Fitting a nanobody to an acidic patch on a NimA-like flavoprotein

A protein surface crowded with carboxylates is an awkward thing to bind. Aspartate and glutamate are comfortable in water, and a partner that covers them has to replace that water with charges or hydrogen bonds of its own. The site here, on a NimA-like FMN-containing flavoprotein from Microbacteriaceae, spread its acids over two helices and a strand, with a few aromatic and aliphatic side chains between them. The binder was a nanobody of 124 residues.

Target sequence: MFTNPAPSRTDDVVEVLTEEQCWNLLDRCELGRLAVVADGAPEIFPVNYVTDGPYVLFRTAPGTKLEKLAESPQVAFEVDEYDDTHAASVILKGVAHRLTVQSEIDAAEELALESWIPTLKYRWVRITATEVSGRRFPRGPEPERYRASRDDRDG

Starting nanobody: QVQLVESGGGLVQAGDSLRLACAASGITSSLYVMGWFRQAPGKEREYIARIKVYSDKTYYADSVKGRYTISRDNAKNTAYLQMNSLKPEDTANYYCAARDFDVPGFKEENFGYWGQGTQVTVSS

Folding the sequences together gives this model.
């Protein structure tokens, strides 16, 4: 009796990303989505961001809804990318704090210097990651061979 | 347990190019950032460039932007600094530095691993 090896399905199977692969995606993207709960309802805000180790950092204008909601013990943050054959997404969970210590603000501004024009009218928010998870999955039509094989077995 | 060894320093003339290398050895799996600092005579050590190990995303100080390029060879755990259009004011001791993921920040004190430095002298 032969044991059959598991079929190779790298292009046809949802792949769970490692933590390093999650941080690879987070480090490369520039736009993400912050999710918070306000008064029992979800709120989602697109933000331009930078990373440094376990931190995600973004700016918000004073007086905005985002600034008012961005001090939170529980937030989620999402990024994604895609090409013609695959897409990947990462969800980070963490704690968001507005930065008030000048040395931390200066560090955030130095991180953003190459990407944005800094101004003194912005507030910095830092998300400290407590959990990251990600997936990579194929795009496009399912291979015809795979679908035909499943249909042929029904009987 | 990470060791950094720089190479490629020397004496060059203004307008010349030079490429520095920084080889990392030991237990390198925790490294998140590799970077370059320099210290000119009589000045504080200054940050010049860094590269994130997971993504190869690069960052540069204004003083070198457009003239220097940092890159990395993942297979060799080596970072490179390509320096073009060198000026006498680029004369300095150049240090490779590296940082673990769990020690955020890019100030000098946040980098836990340092090379011995390599001298670059640009004559006019």
């Amino acid at each position: 009796m032969f044991t059959n090896p598991a079929p190779s399905r790298t292009d046809d199977v949802v792949e769970v990303l490692t933590e390093e692969q999650c941080w690879n995606l987070l480090d490369r993207c520039e736009l993400g989505r912050l999710a918070v709960v306000a008064d029992g309802a979800p709120e989602i805000f697109p933000v331009n961001y930078v990373t440094d180790g376990p931190y995600v950092l973004f700016r918000t204008a004073p007086g905005t809804k985002l600034e008012k909601l961005a001090e939170s013990p529980q937030v989620a943050f999402e990024v994604d990318e895609y090409d013609d054959t695959h897409a990947a997404s990462v969800i980070l969970k963490g704690v968001a704090h507005r930065l008030t210590v000048q040395s931390e603000i200066d560090a955030a501004e130095e991180l953003a210097l190459e990407s944005w024009i800094p101004t003194l009218k912005y507030r910095w928010v830092r998300i400290t990651a407590t959990e990251v998870s990600g997936r990579r999955f194929p795009r496009g039509p399912e291979p015809e061979r795979y679908r035909a094989s499943r249909d042929d077995r029904d009987g | 347990q990470v060791q950094l060894v720089e190479s490629g320093g020397g004496l060059v003339q203004a307008g010349d190019s030079l490429r520095l290398a920084c080889a990392a050895s030991g237990i390198t799996s925790s490294l998140y950032v590799m970077g370059w600092f320099r210290q000119a005579p009589g000045k504080e050590r200054e940050y010049i460039a860094r590269i994130k190990v997971y993504s190869d995303k690069t960052y540069y100080a204004d003083s070198v932007k457009g003239r220097y390029t940092i890159s990395r060879d993942n297979a060799k755990n080596t970072a490179y600094l390509q320096m073009n259009s060198l000026k006498p004011e680029d004369t300095a001791n150049y240090y490779c530095a590296a940082r673990d993921f769990d020690v955020p920040g890019f100030k000098e004190e946040n980098f836990g691993y340092w090379g011995q430095g390599t001298q670059v002298t640009v004559s006019s």

All structures and binding outcomes here were estimated by computation, and none was measured. Residues are numbered sequentially along each chain, without an antibody numbering scheme. In each round, a script made replacements in the best design so far, called the parent sequence.

Round 1 made the replacement K107N in the nanobody's CDR3, where the lysine formed a salt bridge with the target's E110. Once it was introduced, the predicted interaction persisted essentially unaltered, and the parent sequence was kept. The asparagine found no steady partner, and the neighboring F106 shifted from E110 to the target's D52. The salt bridge was apparently dispensable, perhaps because an exposed ion pair gains little over two hydrated charges.

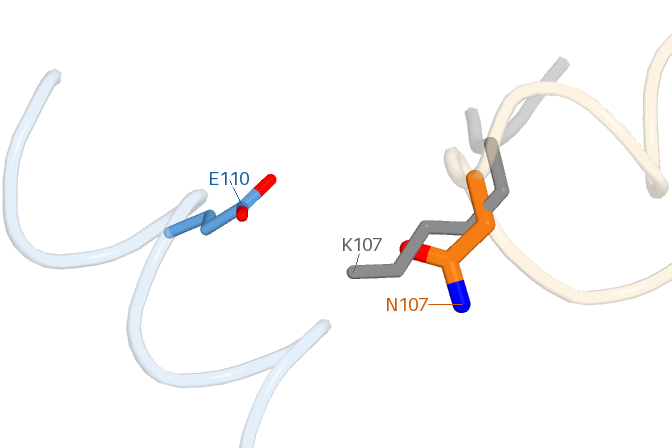
K107N beside the target's E110, with the old side chain in gray, the new one in orange and target residues in blue. In every panel, a dashed line is a polar contact in that particular model; the discussion ignores those that don't recur across predictions.

Round 2 tried F106Y, adding a hydroxyl to the CDR3 ring that rested against the target's E110. As far as predicted binding went, this was neutral, and it was not carried forward. The tyrosine touched both E110 and L111 on the target, while the nanobody's K107 lost its salt bridge. The position seemed to accept either ring.

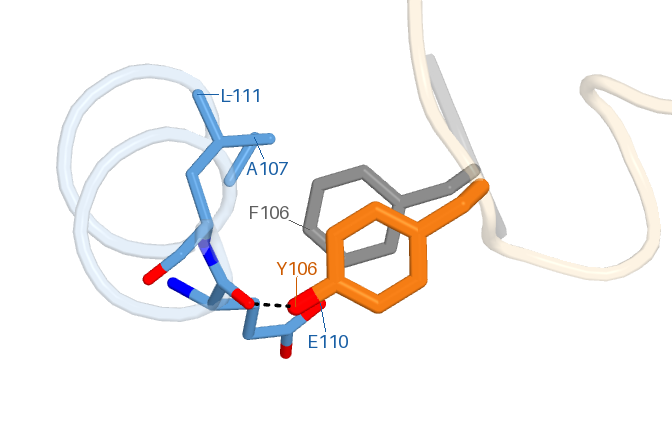
F106Y with the target's A107, E110 and L111.

Round 3 combined S55D in CDR2 with P104V and F106K in CDR3. On the target, the serine had touched D27, the proline P54 and Y55, and the phenylalanine E110. For this binder, the combination greatly hindered predicted binding and was dropped. No reliable bound arrangement emerged. Placing an aspartate beside D27 invites repulsion, and two packing rings were lost as well, but the damage could not be assigned to any one change.

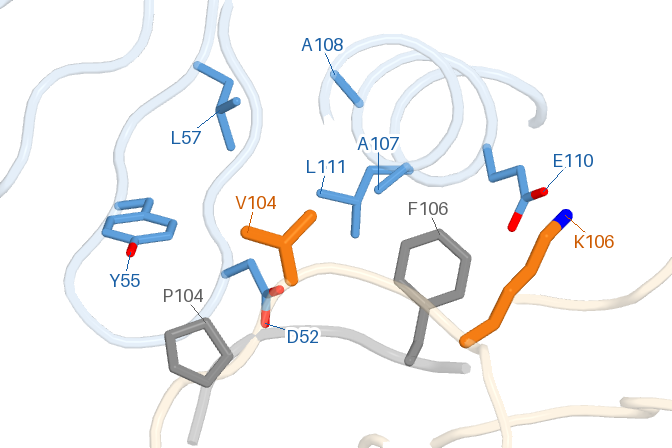
P104V and F106K, overlaid on the earlier design's pose, near target residues including D52, Y55, E110 and L111.

Round 4 brought Y32L in CDR1 together with R50V and Y54T in CDR2. Y32 had hydrogen-bonded to the target's D27 and lain against it and G53, while R50 only grazed the target's L111. Y54 had covered the target's E20, W23 and N24, with a backbone hydrogen bond to N24. With these replacements in place, the binder was predicted to fall far short of the parent sequence, which stayed. Its placement on the target became uncertain. Losing two broad rings and a positive charge could plausibly do that on an acidic surface, though their shares were unknown.

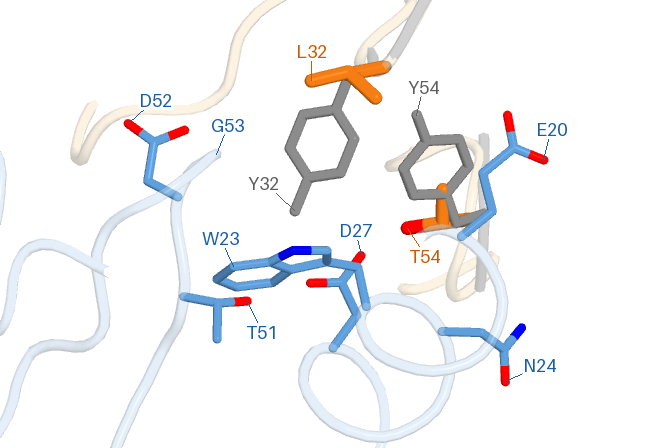
Y54T and Y32L, superimposed on the earlier pose, with target residues including E20, W23, N24, D27 and G53.

Round 5 tested F101Y alone. This CDR3 phenylalanine sat against the target's W23, G53 and P54, one of the less polar parts of the site. Once the replacement was made, the modelled interaction was severely undermined, and the phenylalanine stayed. The variant could not be positioned with confidence. The added hydroxyl may have lacked room or a hydrogen-bonding partner. The same chemical change had been harmless at position 106, a reminder that a substitution is only conservative in the right surroundings.

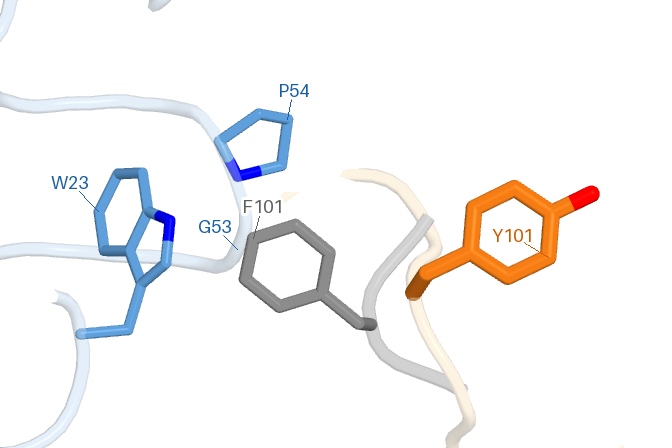
F101Y, laid onto the earlier pose, against the target's W23, G53 and P54.

Round 6 joined F101Y to L31I and R99G. L31 in CDR1 had no steady contact with the target, whereas R99 in CDR3 formed a salt bridge with the target's D52. Once all three were introduced, the predicted interaction weakened sharply, with no dependable pose, and the set was discarded. Since F101Y had done as much alone, the result said little about the other two.

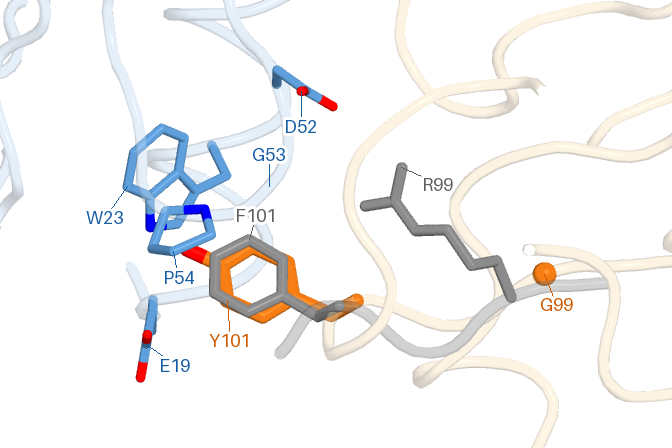
F101Y and R99G with the target's E19, W23, D52, G53 and P54.

Round 7 made Y32R, R50L and F101E, replacing the nanobody's tyrosine on D27 and G53, its arginine near L111 and its phenylalanine on W23. For predicted binding, the trio was highly detrimental and was not kept. No convincing complex formed in the model. A glutamate seems a poor substitute for a ring on a nonpolar patch surrounded by acids, although the other replacements may have contributed.

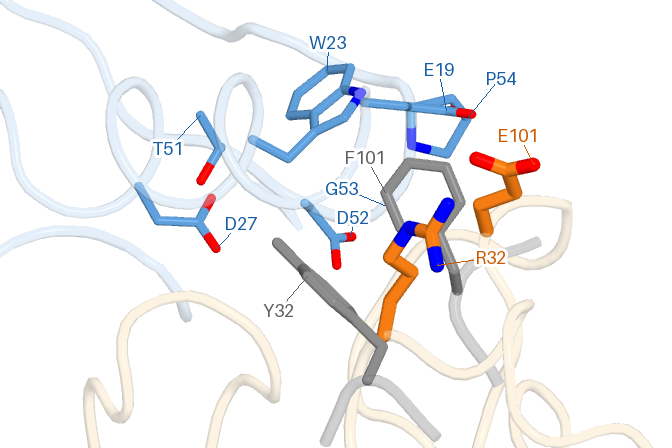
Y32R and F101E among target residues including W23, D27, D52, G53 and P54.

Round 8 introduced G105R in CDR3, where the glycine's backbone hydrogen-bonded to the target's D52. This replacement was predicted to hinder binding badly, so the glycine remained. The binder no longer had a well-defined position. Arginine might look attractive among so many acids, but glycine allows close approach and backbone angles that other residues find costly, and the loop may have needed those properties more than a charge.

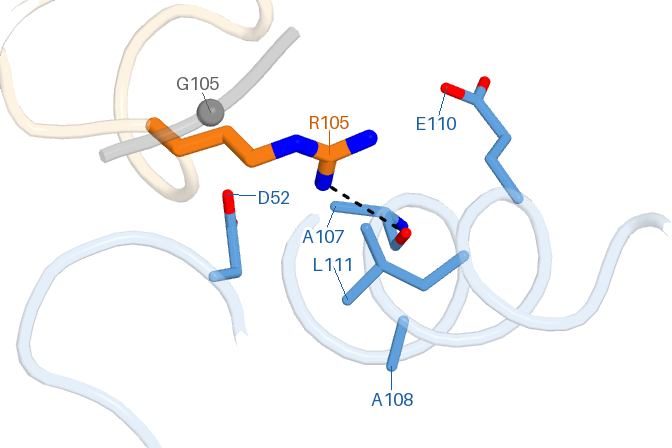
G105R with the target's D52, A107, A108, E110 and L111.

Round 9 tried P104F, changing the CDR3 proline that lay on the target's P54 and Y55. With it in place, the binder roughly matched the parent sequence in the predictions and did not displace it. The phenylalanine kept Y55, left P54 and reached the target's D52, L57, E104 and A107. The nanobody's Y32 also gained contact with D52 and a hydrogen bond to the backbone of G53. There was evidently room for a larger ring, whose wider reach may only have compensated for losing proline's rigidity.

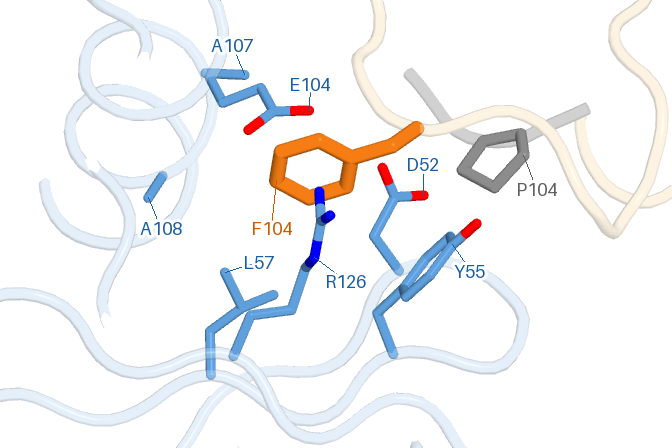
P104F with target residues including D52, Y55, L57, E104 and A107.

Round 10 made S55R at the CDR2 serine touching the target's D27. Once it was made, the computed interaction was undermined, and the serine was retained. The arginine lay against D27 without forming a salt bridge. Although the nanobody's Y32 gained the bond to G53, its Y54 lost both the packing on W23 and the hydrogen bond to N24, and its F106 came off E110. The long side chain probably nudged its neighbors out of position.

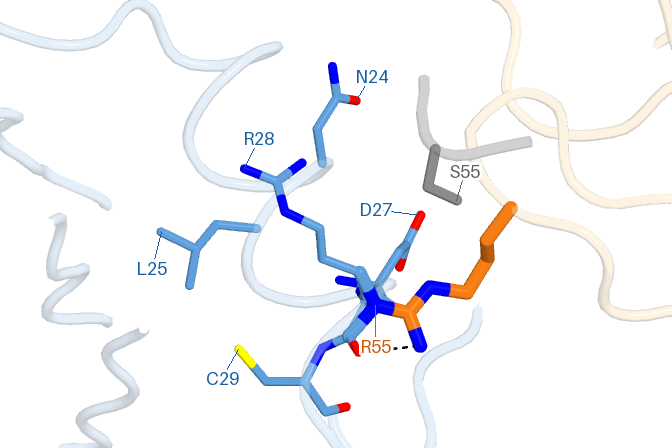
S55R near the target's N24, L25, D27, R28 and C29.

Round 11 returned to the glycine bonded to the target's D52, with G105Y. Once tyrosine was introduced, the predicted interaction weakened, and the parent sequence stood. The backbone bond survived, the ring met the target's Y55 and A107, and a hydrogen bond reached its R126. The nanobody's Y32 again bonded to G53. These extra contacts did not explain the decline, but with arginine also disfavored, a bulky residue here may have strained the loop.

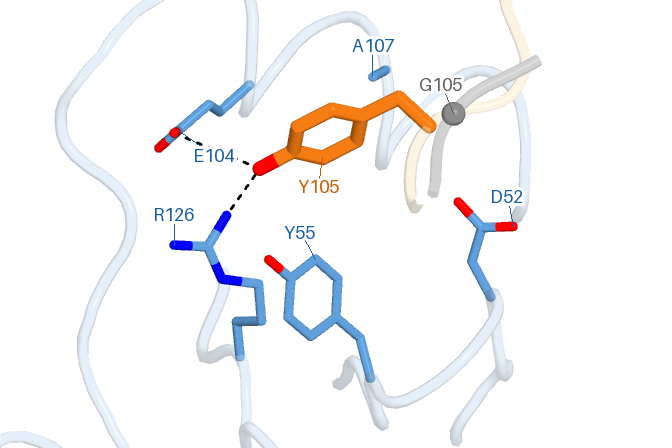
G105Y with the target's D52, Y55, E104, A107 and R126.

Round 12 tested P104S at the proline resting on the target's P54 and Y55. As far as predicted binding went, it was very detrimental, leaving no trustworthy pose, and it was rejected. Set beside the tolerated phenylalanine, this suggested that the position needed nonpolar surface. Serine offers little of that, and it also gives up proline's hold on the backbone.

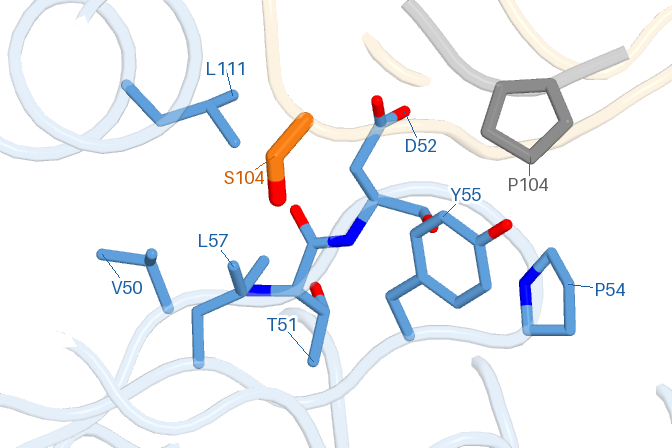
P104S, placed on the earlier pose, with target residues including D52, P54, Y55 and L57.

Round 13 made V103T, at a CDR3 valine with no steady target contact. For this binder, the replacement helped predicted binding, and the variant became the new parent sequence. The threonine had no steady contact either, so the contacts offered no explanation. A similarly shaped but more polar side chain may simply have suited that part of the loop.

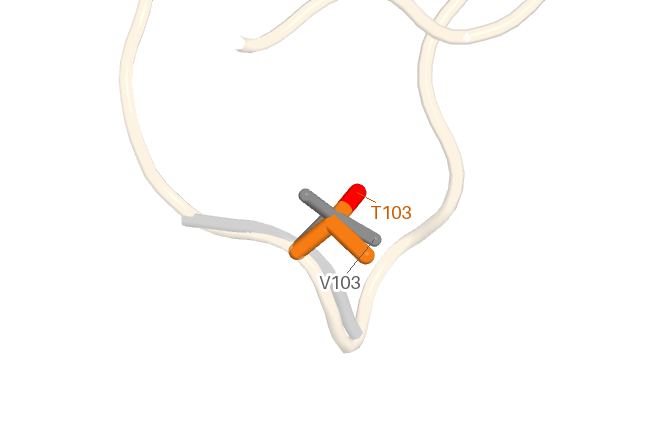
V103T, with no target residue near enough to be drawn.

Round 14 added R99G, D100S and D102E, all in CDR3. R99 had paired with the target's D52, and neither aspartate had held a steady contact. With these in place, the binder was predicted to outperform the parent sequence, and all three were carried forward. G99 and S100 stayed clear of the target, and E102 just brushed its P54. The nanobody's R50 now formed a salt bridge with D52, its S55 hydrogen-bonded to D27, and its Y32 traded D27 for a bond to the backbone of G53. One reading is that removing R99 left D52 free for R50, while removing D100 kept the net charge unchanged. No replacement was isolated, so the credit belonged to the set.

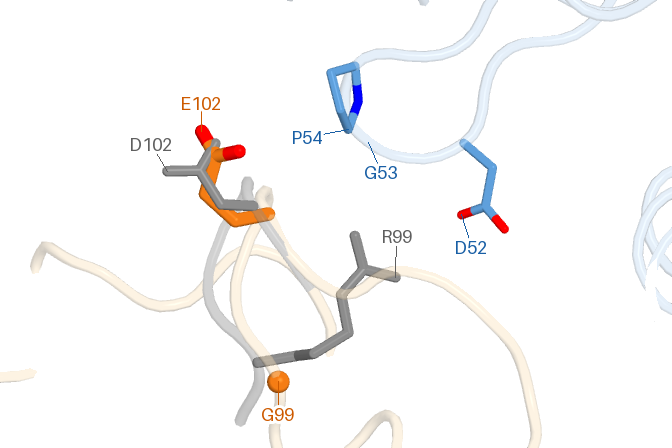
R99G and D102E with the target's D52, G53 and P54.

Round 15 combined Y54H and Y59M in CDR2 with F101S in CDR3. Y54 had lain on the target's E20 and W23 and bonded through its backbone to N24, Y59 had covered E110 and L111, and F101 still sat on W23, G53 and P54. Once these were made, the predicted interaction was drastically undermined, and the parent sequence was kept. The model could not settle on a bound position. Both rings on the target's W23 had changed at once, a likely cause, though Y59M could not be excluded.

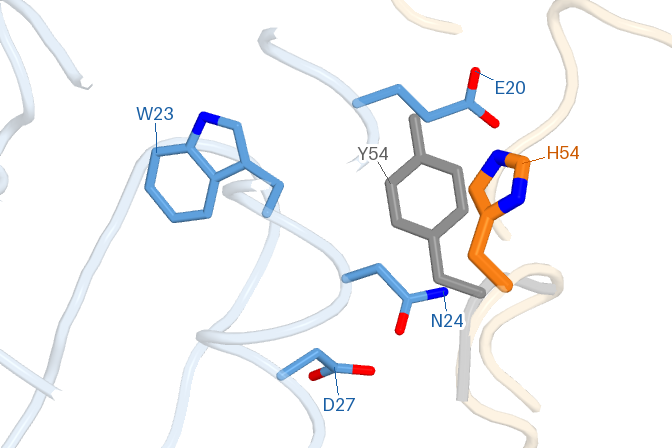
Y54H, overlaid on the earlier pose, with the target's E20, W23, N24 and D27.

The best design overall came from round 14 and carried R99G, D100S, D102E and V103T. It had a confidently modelled interface and was predicted to bind far better than the starting nanobody.

Final nanobody: QVQLVESGGGLVQAGDSLRLACAASGITSSLYVMGWFRQAPGKEREYIARIKVYSDKTYYADSVKGRYTISRDNAKNTAYLQMNSLKPEDTANYYCAAGSFETPGFKEENFGYWGQGTQVTVSS

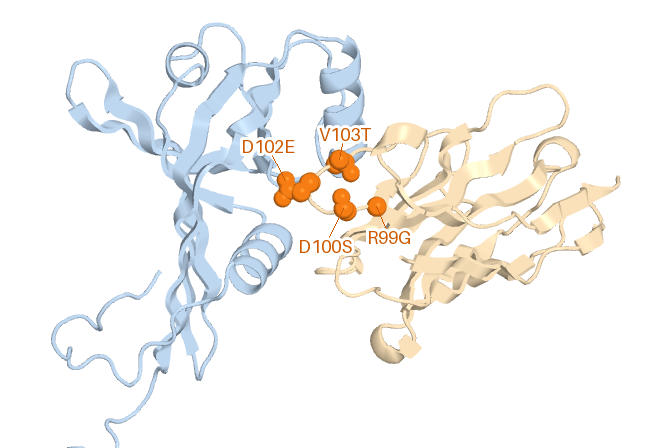
The final complex, with the target in pale blue, the nanobody in pale orange and the side chains that differ from the start as orange spheres.

For this target, the predictions favored rings on the nonpolar patches and well-placed partners for the acids. The clearest preferences were in the nanobody's CDR3: phenylalanine at 101 against the target's W23, G53 and P54, a nonpolar ring such as proline or phenylalanine at 104 against its Y55, and glycine at 105 with the backbone bonded to its D52. Position 106 accepted phenylalanine or tyrosine, and the lysine at 107 was optional. Away from direct contact, threonine was favored at 103, as was the combination of G99, S100 and E102.

Around that core, the nanobody's K52 and S55 met the target's D27, with K52 also bonding to T51. Its R50 bridged the target's D52 and E110, and the framework's Y47 hydrogen-bonded to E110. Tyrosines at 32, 54 and 59 covered the target's G53, W23 and L111 respectively. These roles rested mainly on the modelled structure, since only S55 among them was changed alone. The predictions argued against a hydroxyl on the ring at 101, serine at 104, bulk at 105 and arginine at 55. Even on so acidic a surface, they did not reward positive charge placed where a small residue already fitted.